The starting design was a 69-residue minibinder, modelled as two helices lying against the flagellar biosynthesis protein FlgN from Brachyspira. Every structure and binding effect described here was predicted by computation, not measured.

Target sequence: MFNLYEELTKIEIILSKEIEVYKIILEDEERKVNSIIDTRLQDVHMYCDHQSEKMKEANELRKLRENITDLIILNKFPHLSQTATLSDIIRKIPLNKTAKISSLRLELVTLMARLKHLNKLAPKLFDEALDFFTDMKEVLNESKKVGYNNKGKEHLLNKRLSVLINKQV

Starting design: MSKAEKRRKKAKKRVKEFLEIAEEVEPIDPELAEVAREVAEFAKAAAKYIEDFIAQRELRKEFLDEDDD

The binder's first helix set F18 against a largely nonpolar target patch around F133, M136 and L140, with salt bridges on either side. Its second helix ran from that patch past target F126, C48 and M55 to M112. Along the way, binder Y49, D52 and Q56 met a polar cluster that included target E29, K32 and Q51.

## Trial 1

The first mutations were F18→D + D52→G + R60→D. Binder F18 had touched target F133, M136, K137 and L140. Binder D52 had formed a salt bridge with target K32, and binder R60 had lain along target M112 and K116 while hydrogen-bonding to N119.

Computed against the starting design, the set was strongly negative for binding, so the start remained the baseline. The new D18 kept only target M136, G52 grazed target M55, and D60 kept only target M112. Placing a charge on the nonpolar patch was plausibly costly, but all three positions lost contacts.

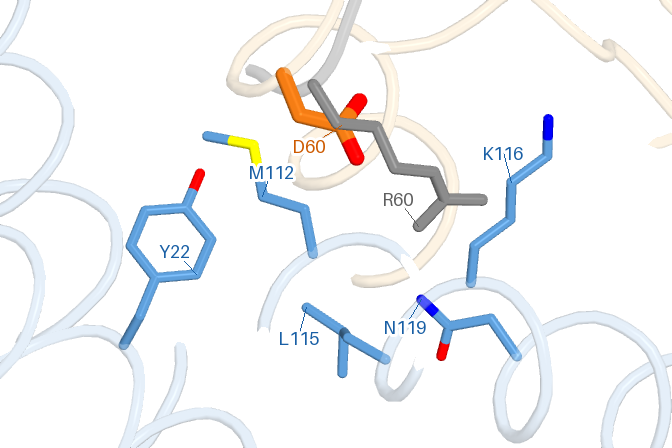
R60→D near target M112, K116 and N119, with the old side chain gray, the new one orange and target residues blue. Dashes in these pictures mark polar contacts in a single prediction; some don't hold up in repeat predictions, and the text doesn't count them.

## Trial 2

F18→I, made alone, replaced the ring that had spanned target F133, M136, K137 and L140.

In this variant, predicted recognition of the target was poorer than the baseline's, and the mutation was dropped. Isoleucine only brushed target L140. Nonpolar character was apparently not enough here without the reach and breadth of the ring.

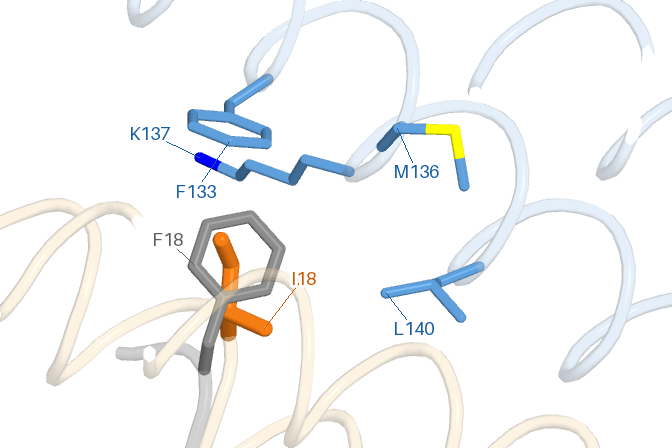
F18→I beside target F133, M136, K137 and L140.

## Trial 3

V39→L lengthened a second-helix side chain that had touched only target F133.

The prediction marked this as probably a better binder, and it became the baseline. Leucine traded target F133 for F132, M136 and L140, although binder D29 lost its salt bridge to target K153. The longer side chain likely filled the nonpolar patch more completely.

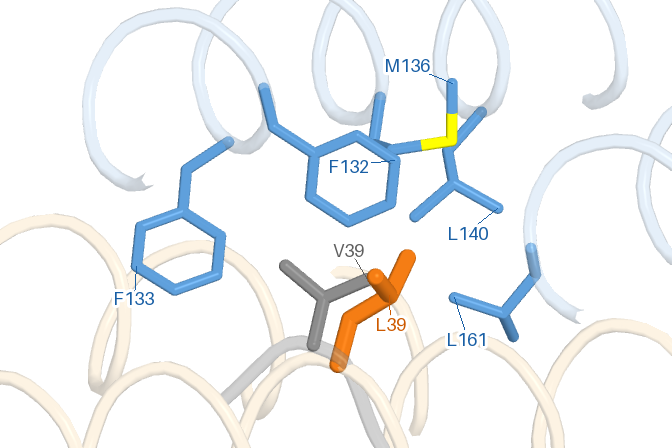
V39→L among target F132, F133, M136 and L140.

## Trial 4

R14→K + I50→L + E62→D made three conservative swaps. Binder R14 had touched target F133 and hydrogen-bonded to T134, close to the like charge of K137. Binder I50 had rested on target F126, and binder E62 had paired with target R65.

The computed effect relative to the baseline was negative for binding, and the set was not kept. The binder shifted, with its K14 touching target L130 while still bonding to T134, and its L50 moving to target P123. Binder D62 lost the salt bridge but stayed near the negative target E66. That uncompensated repulsion may have contributed, though no mutation was isolated.

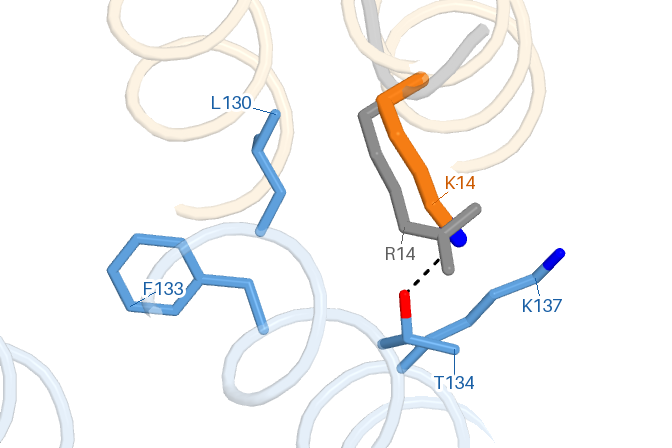
R14→K with target L130, F133, T134 and K137.

## Trial 5

F42→I removed a second-helix ring that had sat against target L41, F132 and F133.

Modelled recognition of the target was better in this variant, which became the baseline. Isoleucine kept target L41 and F133. Elsewhere, binder D29 regained its salt bridge to target K153, and binder K48 gained a hydrogen bond to target H45. The smaller side chain may have let the helix settle more comfortably.

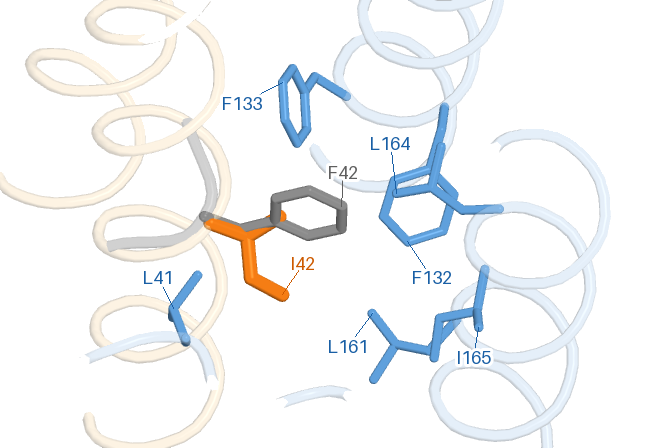
F42→I near target L41, F132 and F133.

## Trial 6

L32→E put a charge near the start of the second helix, where leucine had contacted target L140 and S143.

By prediction, this was probably a worse binder than the baseline, and it was set aside. Glutamate still touched target L140, and added a hydrogen bond to S143 and a salt bridge to K153. These bonds perhaps failed to repay the cost of stripping water from a carboxylate beside a nonpolar surface.

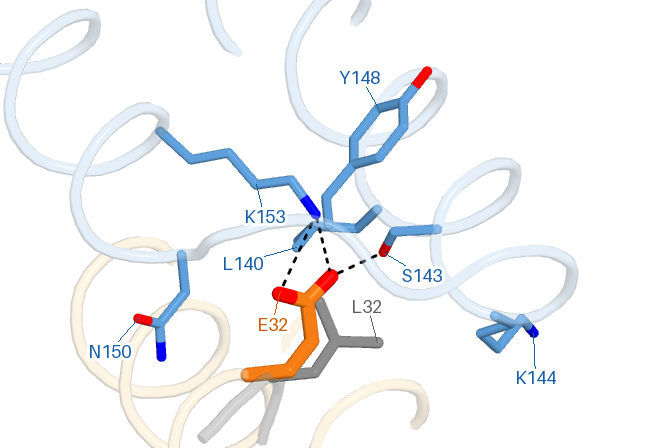
L32→E with target L140, S143 and K153.

## Trial 7

R14→H + A45→W + D52→Q involved both helices. Binder R14 had hydrogen-bonded to target T134, binder A45 had touched target H45, and binder D52 had bonded to target K32 and S52.

Computed against the baseline, the combination was flat for binding and was not adopted. The histidine lay against target F133 and T134, and the tryptophan covered target H45 and C48. The glutamine hydrogen-bonded to target K32, S52 and the C48 backbone, possibly making up for the lost salt bridge. Gains and losses among the three could also have cancelled.

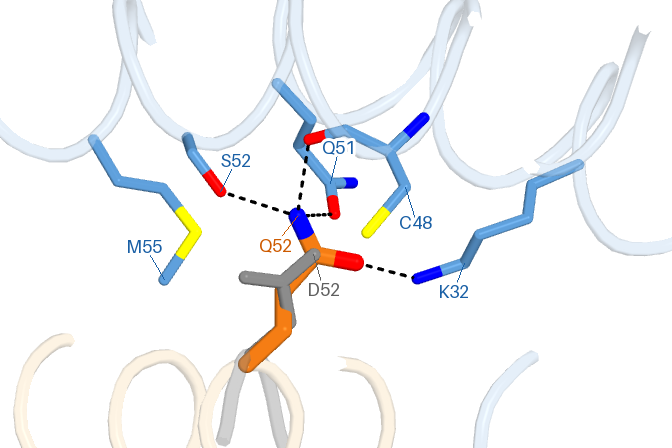
D52→Q among target K32, C48, Q51, S52 and M55.

## Trial 8

Q56→K replaced an amide that had hydrogen-bonded to target E29, Q51 and N119 while lying against M55 and L115.

In the lysine variant, predicted recognition was far poorer, and the baseline stood. Lysine formed a salt bridge with target E29 and kept the Q51 bond, but lost N119 and sat close to target K32. A partly buried positive charge beside another likely cost more than the salt bridge returned.

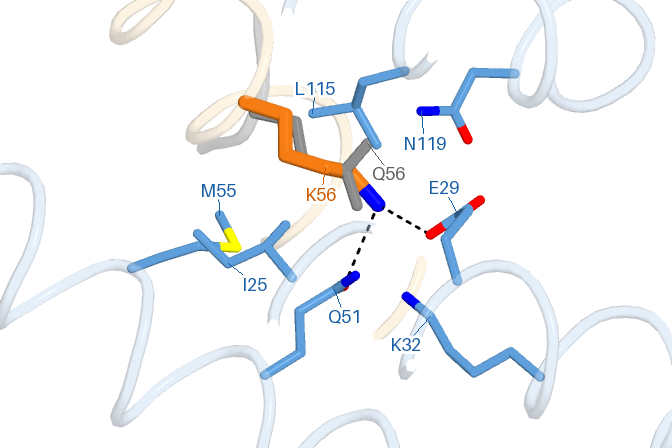
Q56→K with target E29, K32, Q51 and N119.

## Trial 9

Next came E24→D + L59→F + D69→S. Binder E24 had lain along target K144 in a salt bridge, and binder L59 had nestled among target Y22, M55, A58 and N59. The binder's last residue, D69, had only grazed target P123.

The variant was predicted to be probably a weaker binder than the baseline and was discarded. The aspartate kept the salt bridge with less packing, the phenylalanine lost target M55, and the serine made no lasting contact. A ring may have fitted the leucine site poorly, but its effect was not separated from the others.

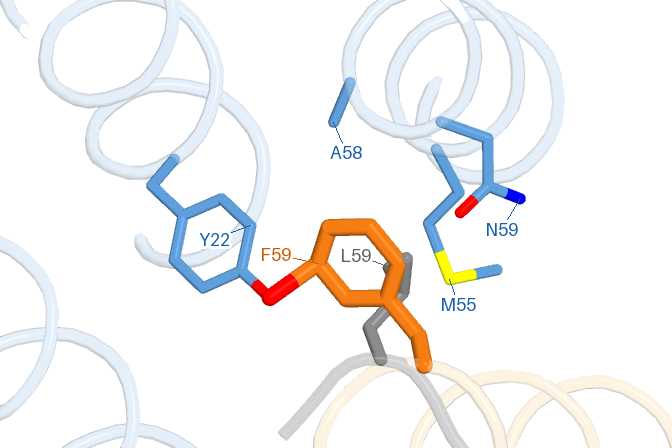
L59→F beside target Y22, M55, A58 and N59.

## Trial 10

E31→Y changed a residue early in the second helix that had hydrogen-bonded to target N150.

The computed comparison was flat for binding, leaving the baseline unchanged. Tyrosine found no stable partner on the target, which suggested that the original hydrogen bond had contributed little.

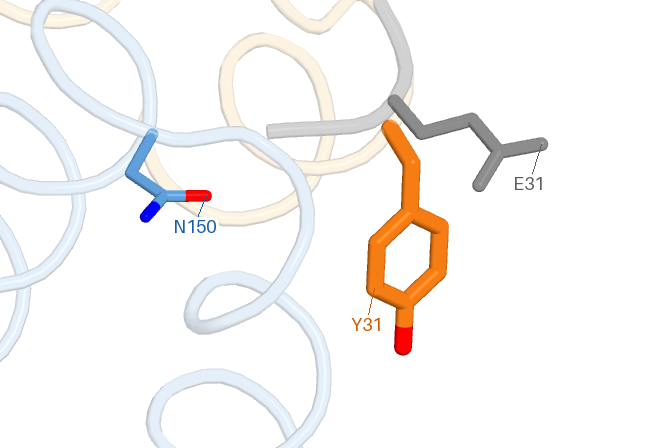
E31→Y near target N150.

## Trial 11

I42→F + A46→V + D52→N restored the original ring at position 42 alongside two other mutations. Binder I42 had touched target L41 and F133, binder A46 had also met F133, and binder D52 had paired with target K32.

Predicted recognition of the target was intact but no better, so the baseline was retained. The phenylalanine added target F132 and Q168, and the valine added target A129. The asparagine gave up the salt bridge and hydrogen-bonded to target Q51, S52 and the C48 backbone. Since isoleucine had been favored at position 42 in trial 5, the other mutations may have offset the reversal.

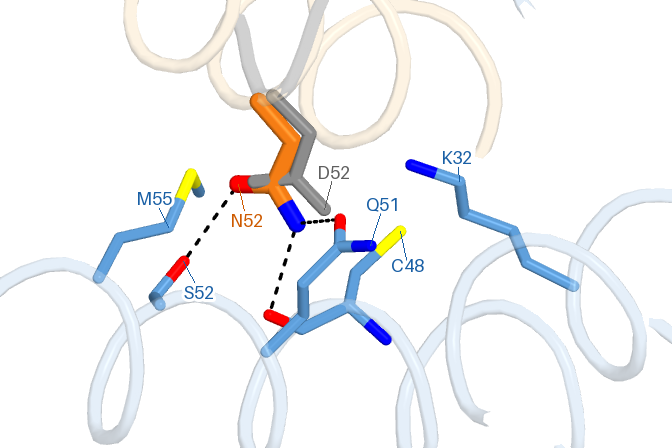
D52→N with target K32, C48, Q51 and S52.

## Trial 12

K48→L + F53→S + L59→Y all fell on the second helix. Binder K48 had bonded to target H45 and D49, and binder F53 had covered target N119, A122, P123 and F126. Binder L59 had sat among target Y22, M55, A58 and N59.

The prediction pointed to a much worse binder than the baseline, and none of the mutations was kept. The leucine lost the lysine's polar bonds, and the serine scarcely reached target N119. The tyrosine gained contacts, including a hydrogen bond to target E18. Uncovering the surface beneath binder F53 was a plausible cause, though either other mutation could have shared the blame.

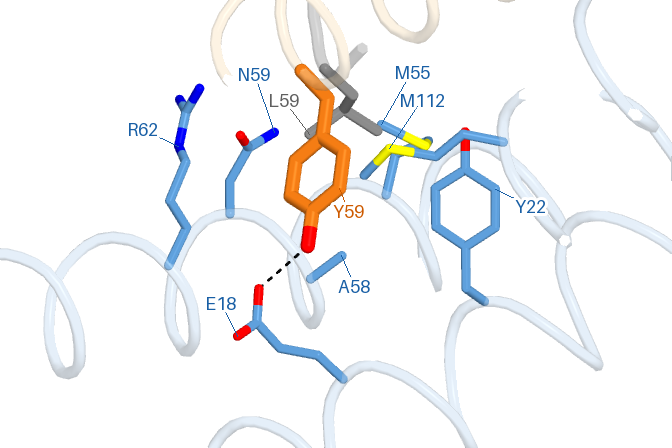
L59→Y among target E18, Y22, M55, R62 and M112.

## Trial 13

K10→R + K44→N + D69→Y altered three lightly engaged positions. Binder K10 had leaned on target L130, while binder K44 and D69 had skimmed target H45 and P123, respectively.

Computed against the baseline, the set was neutral for binding and was not carried forward. The arginine stayed on target L130, the asparagine hydrogen-bonded to target H45, and the tyrosine brushed target N119. These changes were probably too peripheral to matter much.

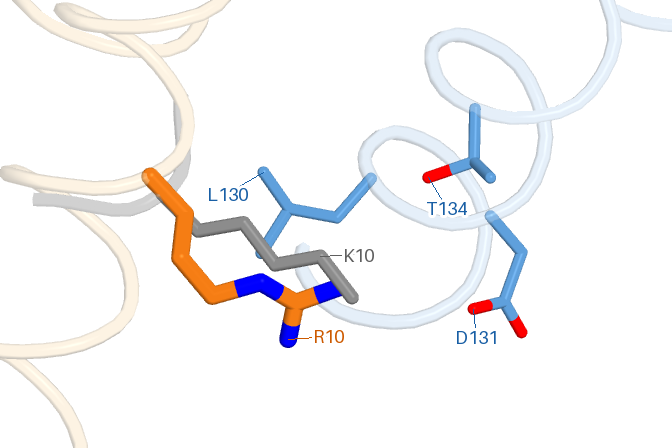
K10→R near target L130, D131 and T134.

## Trial 14

Q56→F put a ring in place of the amide that had bonded to target E29, Q51 and N119.

In this variant, modelled recognition was about the same, and the baseline stayed. Phenylalanine lost those hydrogen bonds but settled against target Y22, M112, L115 and K116. Nonpolar packing apparently substituted for the polar network, suggesting that lysine's difficulty in trial 8 lay mainly in its charge.

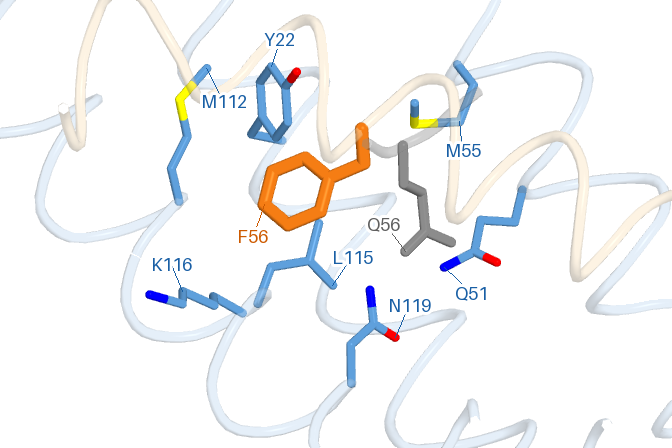
Q56→F with target Y22, M112, L115 and K116.

## Trial 15

R14→A + K44→L + R57→Q removed three positive charges. Binder R14 had touched target F133 and bonded to T134 near the positive K137. Binder K44 had only skimmed target H45, and binder R57 had lacked a consistent contact.

This was predicted to be probably a better binder, and it became the baseline. The alanine kept target F133, the leucine rested against target H45, and the glutamine remained unengaged. Less repulsion from target K137 and added packing at H45 may both have helped, but neither was tested alone. Histidine had also replaced the arginine at position 14 in trial 7, without a net gain for that set.

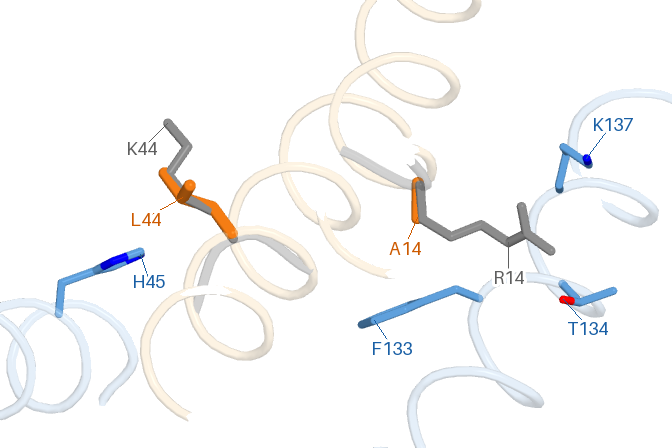
R14→A and K44→L with target H45, F133, T134 and K137.

## Trial 16

K10→L + A36→F + F53→L introduced three nonpolar side chains. Binder K10 had touched target L130, binder A36 had grazed target L140, and binder F53 had spanned target N119, A122, P123 and F126.

The computed effect was strongly negative for binding, and the baseline held. The new L10 stayed on target L130 and F36 met target M136, but L53 kept only target N119. Binder F18 also lost target M136 and K137. Both the missing ring at position 53 and crowding by the new one at 36 were plausible causes.

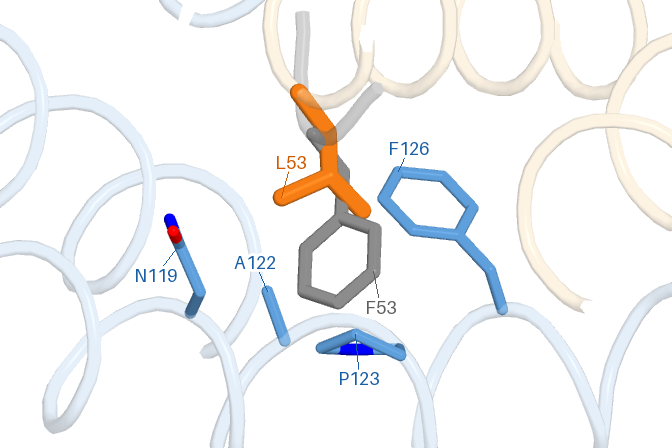
F53→L beside target N119, A122, P123 and F126.

## The final design and what the target favors

The best design was the baseline from trial 15, carrying R14→A + V39→L + F42→I + K44→L + R57→Q. It was predicted to bind far better than the start, with a confidently modelled interface.

Final design: MSKAEKRRKKAKKAVKEFLEIAEEVEPIDPELAEVARELAEIALAAAKYIEDFIAQQELRKEFLDEDDD

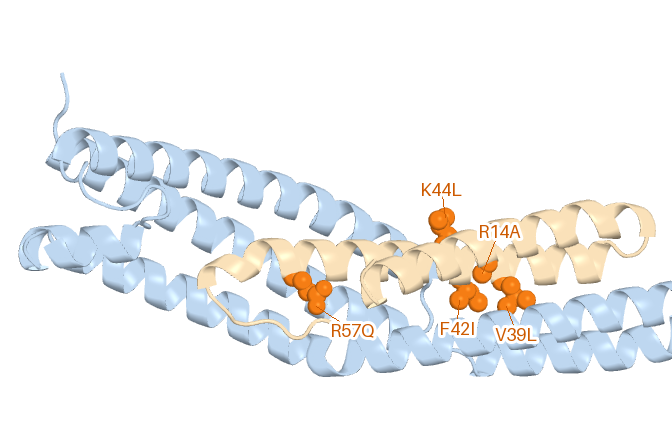
The final complex, with the target pale blue, the binder pale orange and side chains that differ from the start as orange spheres.

The predictions favored well-fitted nonpolar side chains over target F132, F133, M136 and L140: phenylalanine at binder position 18, leucine at 39 and isoleucine at 42, with leucine preferred to glutamate at 32. Each preference was supported by a single mutation. Evidence from combined mutations also favored keeping binder F53 over target P123 and F126, leucine rather than a ring at binder position 59, and the uncharged binder set A14, L44 and Q57.

At the polar cluster around target E29 and K32, binder position 56 accepted glutamine or phenylalanine. Position 52 appeared to tolerate an amide in place of aspartate, though only in combinations. Binder Y49 contacted this cluster too but was never varied, and position 31 seemed to matter little.

The predictions argued against shrinking the binder's aromatic anchors at 18 and 53, placing acids against the nonpolar patch, or putting a positive charge beside target K32. A new salt bridge did not rescue a side chain that otherwise suited its surroundings poorly.